The target was a DUF2591 domain-containing protein from Betaproteobacteria.

Target sequence: MKVSELKDELLDYWVAKANGVIEVHVVDAHCLVDHMPWKPSINWSQGGPIIEREGINLGHSLEAGSENCVAYMRSGRNRQKGLTPLVAAMRCYVDFKFGEEVSD

Starting nanobody (VHH), numbered sequentially along the chain: QVQLQESGGGLVQAGGSLRLSCAASGTISNVKETGWYRQAPGKERELVAGINNYGETFYADSVKGRFTISRDNAKNTVYLQMNSLKPEDTAVYYCAVDIAVPGSPFLFINYWGQGTQVTVSS

All structures and binding outcomes here came from computation, and none was measured.

## Mutant 1: Phe58Arg

Scoring placed Phe58Arg above the starting nanobody in predicted binding. In CDR2, Phe58 had rested against the target's Arg77. The arginine kept that contact and added a hydrogen bond to the target's Gly76 backbone, which may have outweighed having like charges close together. Elsewhere, the binder's Lys32 gained contact with the target's Tyr72, while binder Glu33 lost its salt bridge to target Arg79 and binder Tyr54 left target Arg74. This became the working design.

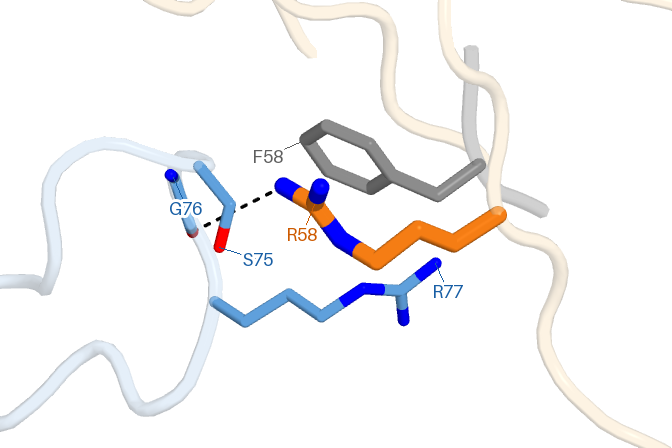
Phe58Arg by the target's Ser75, Gly76 and Arg77, with the old side chain gray, the new one orange and target residues blue. Throughout, dashed lines are the polar contacts of just the one model drawn; the description keeps to bonds found in a majority of the models.

## Mutant 2: Ile109Tyr

In terms of predicted binding, Ile109Tyr was a large step backward from the working design. Ile109, in CDR3, had leaned on the target's Leu62, and with tyrosine the complex could not be modelled reliably. A bulky ring may have fitted poorly where a compact, branched side chain had been. Isoleucine stayed.

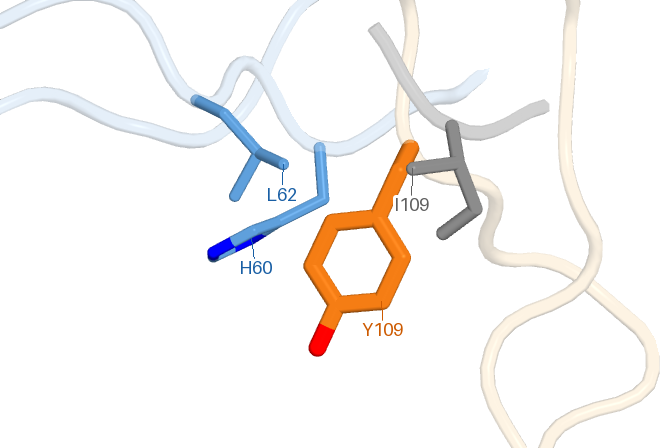
Ile109Tyr near the target's His60 and Leu62.

## Mutant 3: Asn110Phe

Predicted binding with Asn110Phe worsened sharply, and it was dropped. This CDR3 asparagine had formed backbone hydrogen bonds with the target's His60 and Leu62, and had both touched and hydrogen-bonded to Ser61. Phenylalanine gave no dependable binding arrangement, suggesting that this spot suited a small, neutral, polar side chain.

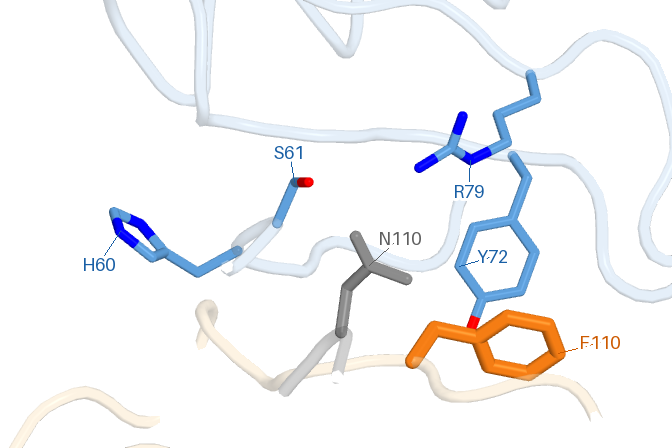
Asn110Phe with the target's His60, Ser61, Tyr72 and Arg79.

## Mutant 4: Ile109Met

The Ile109Met mutant was classified as strongly affinity-reducing in the prediction. Methionine is hydrophobic and about the size of the isoleucine that had contacted the target's Leu62, yet no trustworthy complex emerged. Isoleucine's branched shape therefore seemed to matter, perhaps by steadying this stretch of CDR3. The working design was unchanged.

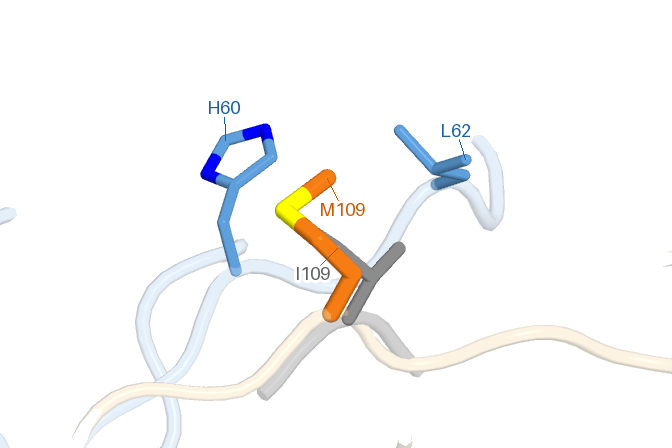
Ile109Met near the target's His60 and Leu62.

## Mutant 5: Thr34Met + Phe106Asn

Scoring put Thr34Met + Phe106Asn ahead of the working design in predicted binding. Position 34, in CDR1, had no consistent target contact with either side chain. In CDR3, Asn106 kept the backbone hydrogen bond that Phe106 had made with the target's Leu58, a bond that needs no aromatic ring. These contacts did not explain the gain, and neither replacement could be credited alone. Both were carried forward.

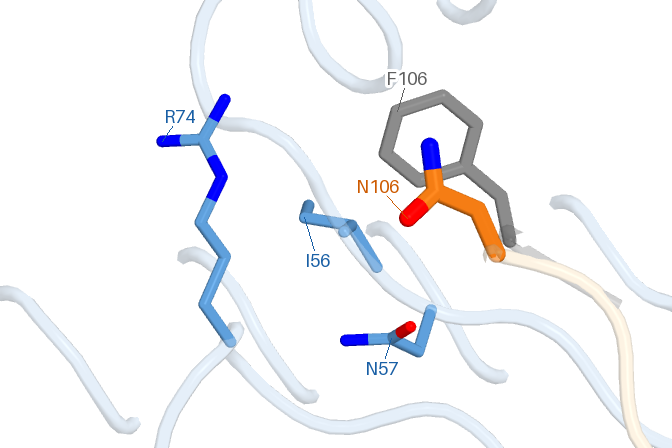
Phe106Asn with the target's Ile56, Asn57 and Arg74.

## Mutant 6: Ile109Tyr

For predicted binding, Ile109Tyr on the updated working design was a major setback. The tyrosine only grazed the target's Leu62, against which isoleucine had nestled. The nanobody also moved, and its Lys32 lost both a hydrogen bond to the target's Asn57 and contact with Tyr72. A poor fit at 109 apparently disturbed even CDR1, and isoleucine was retained.

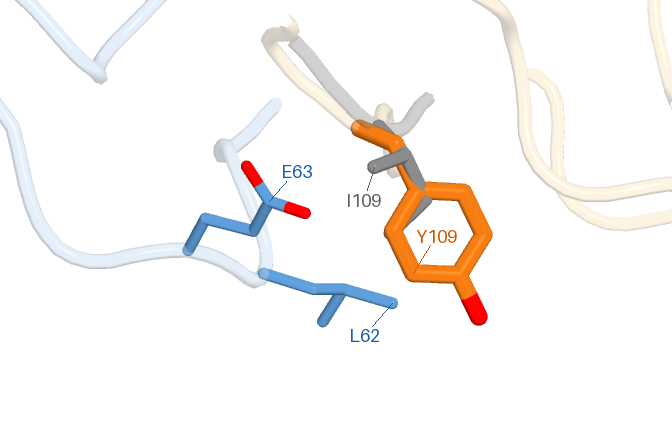
Ile109Tyr by the target's Leu62 and Glu63, with the old binder laid onto the new pose.

## Mutant 7: Glu33Ser

Binding with Glu33Ser was predicted to fall steeply, so it was discarded. By now this CDR1 glutamate only brushed the target's Tyr72, Ser75, Gly76 and Arg79, but serine left the model without a convincing complex. Such light contacts hardly explained the loss, although a negative charge may have helped beside this arginine-rich target loop.

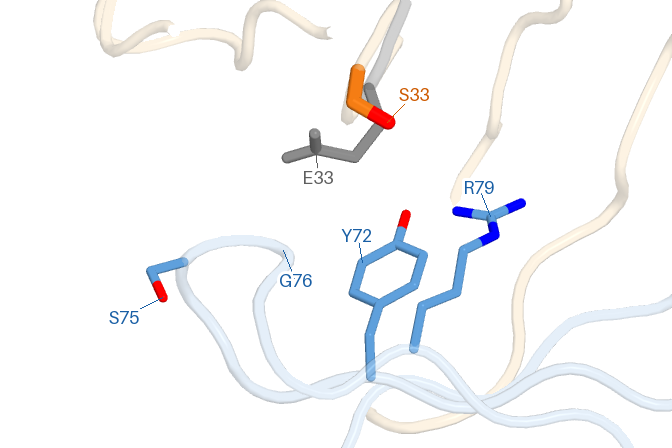
Glu33Ser laid onto the earlier design's pose, with the target's Tyr72, Ser75, Gly76 and Arg79.

## Mutant 8: Tyr111Phe

The prediction classed Tyr111Phe as affinity-reducing. Both rings at this CDR3 position lay against the target's Leu62, so the contacts did not account for the difference. The missing hydroxyl may have had a role within the nanobody or toward solvent. Tyrosine was kept.

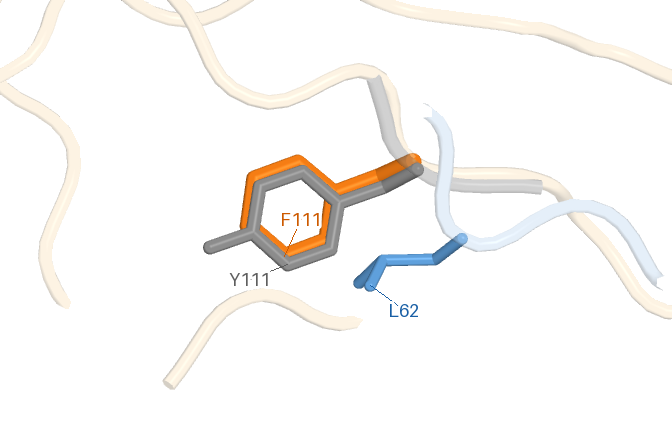
Tyr111Phe beside the target's Leu62.

## Mutant 9: Phe108Ser

Scoring left Phe108Ser far below the working design in predicted binding, and it was rejected. Phe108, in CDR3, had been seated against the target's Asn57, Leu58, Gly59, Val70 and Tyr72, with backbone hydrogen bonds to Leu58 and His60. With serine, no reliable placement was found. Serine has the same backbone groups but cannot cover that surface, so the large hydrophobic ring probably served as an anchor.

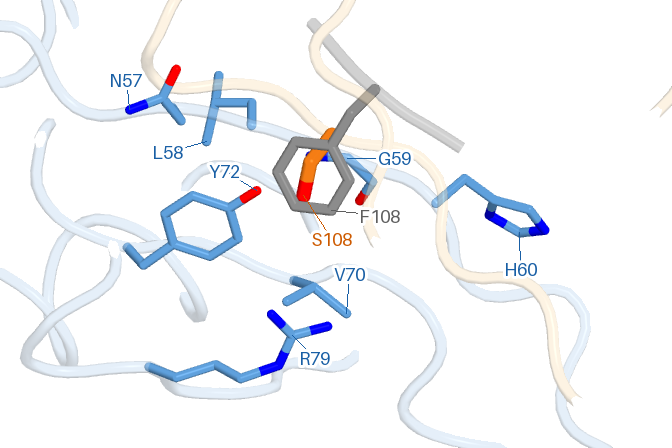
Phe108Ser laid onto the earlier design's pose, with the target's Asn57 to His60, Val70, Tyr72 and Arg79.

## Mutant 10: Glu56Leu + Asp98Ser

In terms of expected binding, Glu56Leu + Asp98Ser was a long step back. Glu56 in CDR2 had formed a salt bridge with the target's Arg77. Asp98 in CDR3 had formed one with the target's Arg79, while also touching and hydrogen-bonding to Tyr72. The mutant yielded no credible complex. Removing acidic partners for those arginines was a plausible cause, though the blame could not be divided. Neither replacement was kept.

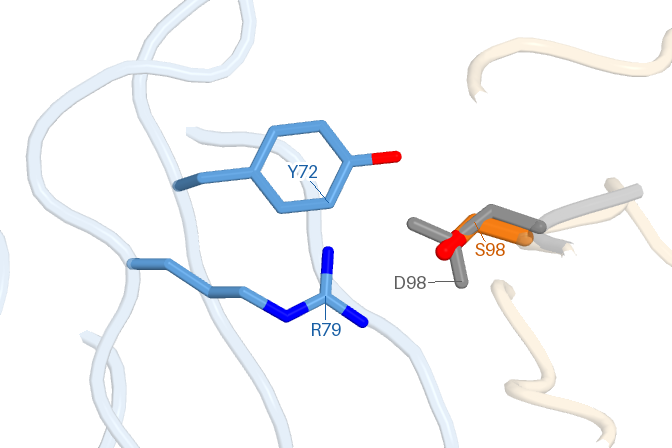
Asp98Ser laid onto the earlier design's pose, with the target's Tyr72 and Arg79.

## Mutant 11: Tyr111Glu

Modelled binding with Tyr111Glu worsened greatly. Glutamate still reached the target's Leu62, but it offered a charge to a hydrophobic side chain, and the binder's Lys32 lost contact with the target's Tyr72. Taken with the milder loss from phenylalanine, this suggested that both the ring and the hydroxyl of Tyr111 were useful. Tyrosine again stayed.

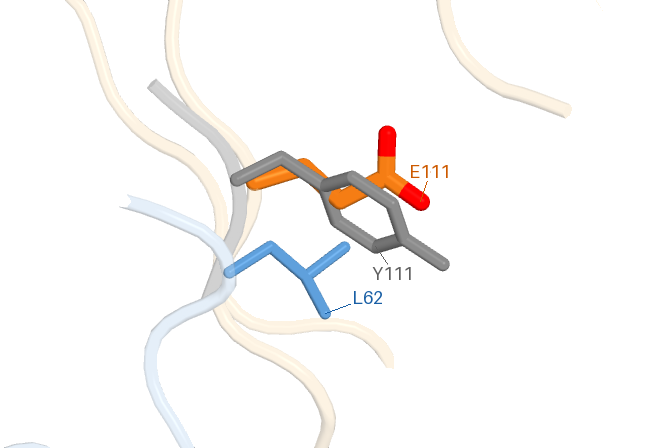
Tyr111Glu beside the target's Leu62.

## Mutant 12: Lys32Met

The Lys32Met mutant was classified as affinity-enhancing in the prediction and became the working design. In CDR1, Lys32 had hydrogen-bonded to the target's Asn57 and touched Tyr72. Methionine gave up the hydrogen bond and settled against Asn57, Tyr72 and Gly76. A flexible, uncharged chain may have suited this patch better, being easier to bury next to an aromatic ring.

The nanobody also repositioned, bringing framework Tyr37 against the target's Leu62 and Glu63, and framework Glu44 against Ala64. The gain came despite the loss of salt bridges from binder Arg45 to target Glu63 and from binder Asp98 to target Arg79, along with Phe108's backbone bond to target His60.

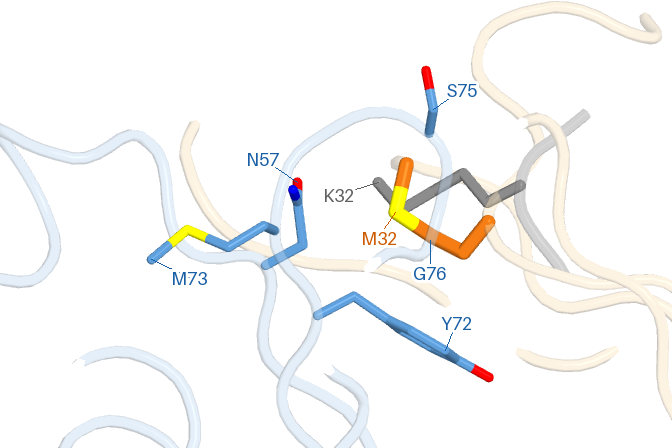
Lys32Met with the target's Asn57, Tyr72, Met73, Ser75 and Gly76, with the old binder laid onto the new pose.

## Mutant 13: Asn110Asp

Scoring placed Asn110Asp far beneath the working design in predicted binding. Asn110 now hydrogen-bonded to the target's His60 backbone and lay against Leu62, and aspartate produced no dependable complex. It has nearly the same shape, but carries a charge and lacks the amide's hydrogen-bond donor. That neutral amide, also absent from phenylalanine, seemed important, and asparagine was retained.

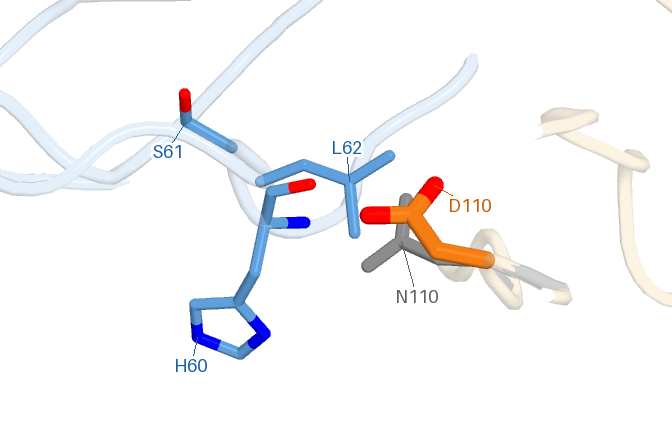
Asn110Asp laid onto the earlier design's pose, with the target's His60, Ser61 and Leu62.

## Mutant 14: Glu33Phe + Asn52Glu

As far as predicted binding went, Glu33Phe + Asn52Glu was a step backward, and the pair was dropped. Glu33 had rested on the target's Tyr72, whereas phenylalanine only skimmed Tyr72 and Arg79. In CDR2, Glu52 still touched the target's Gly76 but lost asparagine's hydrogen bond to its backbone.

The binder shifted and regained the salt bridges and backbone bond given up with Lys32Met. However, its Met32 left the target's Gly76, and its Tyr37 left Leu62 and Glu63. The restored polar contacts apparently did not compensate, though neither replacement could be singled out.

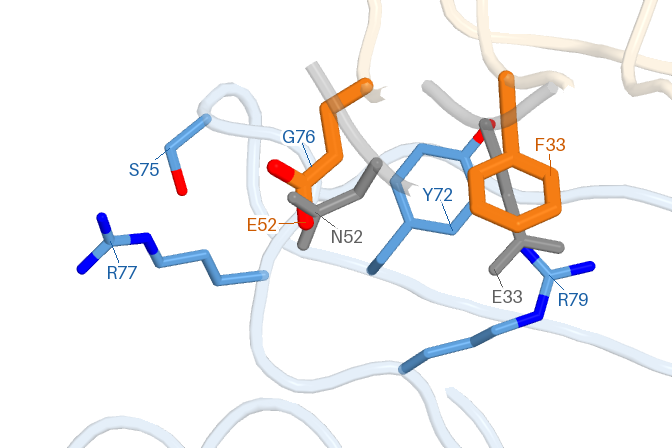
Glu33Phe + Asn52Glu with the target's Tyr72, Ser75, Gly76, Arg77 and Arg79.

## Mutant 15: Leu107Gly + Asn110Glu

Predicted binding with Leu107Gly + Asn110Glu deteriorated badly, and neither was adopted. In CDR3, Leu107 had only brushed the target's Asn57 and Leu58, and glycine kept a faint contact with Leu58. Glu110 made backbone bonds with the target's His60 and Leu62, touched and hydrogen-bonded to Ser61, and formed a salt bridge with Arg79, but it sat near the like-charged Glu63.

As the binder moved, its Arg45 paired with the target's Glu63 again, and its Asn52 and Tyr54 engaged Arg74. Meanwhile, Met32 lost the target's Tyr72 and Gly76, and Tyr37 lost Leu62. That lost packing, charge repulsion or a floppier CDR3 could each have contributed.

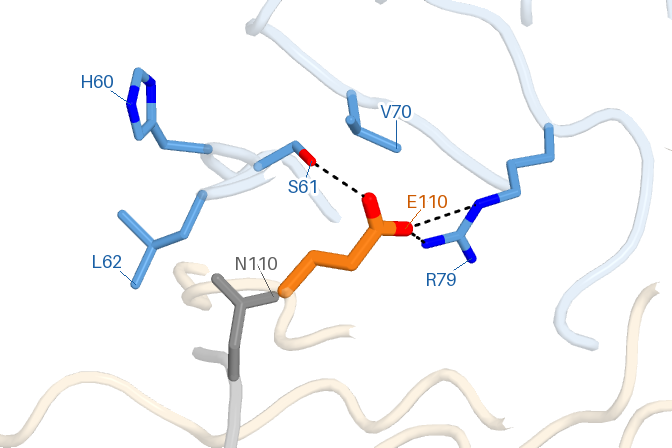
Asn110Glu with the target's His60, Ser61, Leu62, Val70 and Arg79.

## Mutant 16: Tyr54Lys + Ala96Gly

The model classed Tyr54Lys + Ala96Gly as strongly affinity-reducing, so the working design stood. Tyr54 in CDR2 had lain against the target's Arg77 and shared a backbone hydrogen bond with Ser75, while Ala96 at the base of CDR3 had lightly touched Leu62. Neither new residue held a target contact. The binder shifted, pulling Met32 off the target's Gly76 and Tyr37 off Leu62 and Glu63. Lysine may have been repelled by the arginine-rich loop, but glycine could also have loosened CDR3.

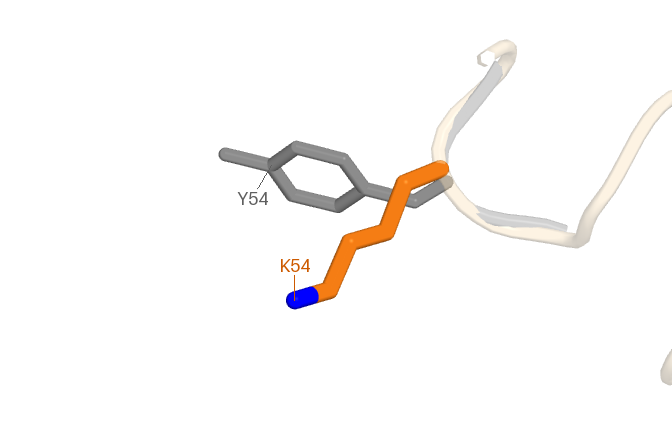
Tyr54Lys with the old binder laid onto the new pose, and no target residue close enough to be drawn.

## Mutant 17: Asn106Ile + Asn110Glu

Scoring put Asn106Ile + Asn110Glu far behind the working design in predicted binding, and it was set aside. Asn106 had by now been touching the target's Ile51 and hydrogen-bonding to the backbones of Ile56 and Leu58, whereas isoleucine merely grazed Leu58. Glu110 again bonded to the target's His60, Ser61, Leu62 and Arg79.

In the altered placement, binder Arg45 paired with target Glu63, and binder Arg58 engaged target Gly76 and Arg77. Once more, Met32 lost the target's Tyr72 and Gly76, and Tyr37 lost Leu62. Both Glu110 mutants thus traded packing for polar contacts and fared poorly, although glutamate was never tested alone.

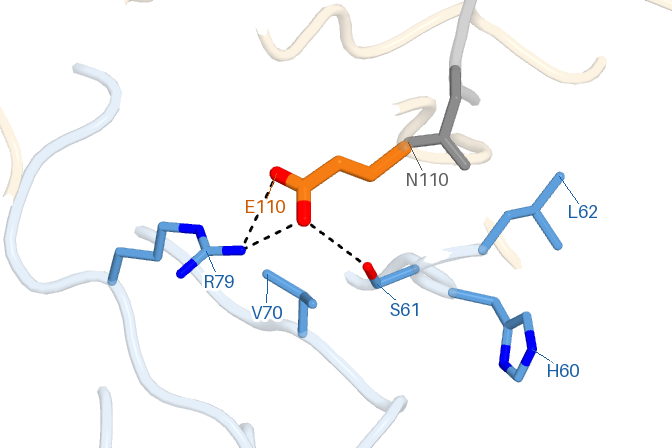
Asn110Glu with the target's His60, Ser61, Leu62, Val70 and Arg79.

## The overall best design

The best design was mutant 12, carrying Lys32Met + Thr34Met + Phe58Arg + Phe106Asn. Its predicted binding was far better than that of the starting nanobody, and its interface was modelled with confidence.

Final sequence: QVQLQESGGGLVQAGGSLRLSCAASGTISNVMEMGWYRQAPGKERELVAGINNYGETRYADSVKGRFTISRDNAKNTVYLQMNSLKPEDTAVYYCAVDIAVPGSPNLFINYWGQGTQVTVSS

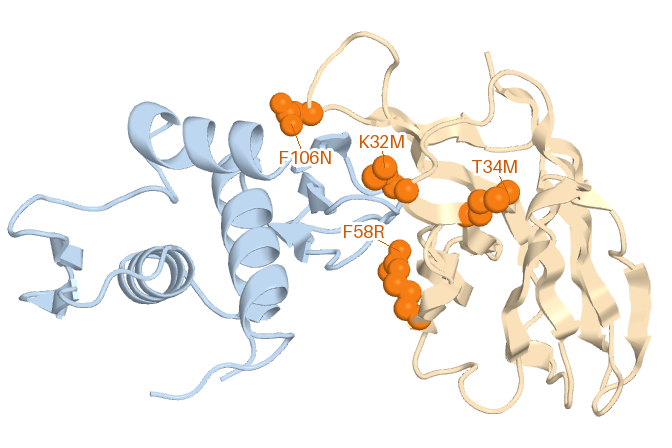
The whole final complex, with the target pale blue, the binder pale orange and side chains that differ from the start as orange spheres.

## What this target wanted from a binder

The predictions favored a CDR3 running along the target's Asn57 to His60 strand, anchored by a large hydrophobic ring at binder position 108 against Val70 and Tyr72. Neutral asparagines at 106 and 110 supplied hydrogen bonds to the target's backbone. Branched Ile109 and Tyr111 were preferred over every alternative tried, although neither was a notable contact in the final complex.

Around the target's Tyr72, the predictions favored uncharged Met32, with Glu33 and Asp98 retained. The target's Ser75 to Arg79 loop was met by the binder's Asn52, Asn53, aromatic Tyr54 and acidic Glu56. Arg58 was preferred to phenylalanine there despite the nearby positive charges. Framework Tyr37, Glu44, Leu47 and Trp112 covered the target's Leu62 to Ala64.

The changes to avoid were shrinking Phe108, swapping out Ile109 or Tyr111, putting a ring or an acid at 110, and stripping away the acids facing the arginine-rich loop. Extra salt bridges did not rescue predicted binding in any mutant where Met32 and Tyr37 lost packing against the target.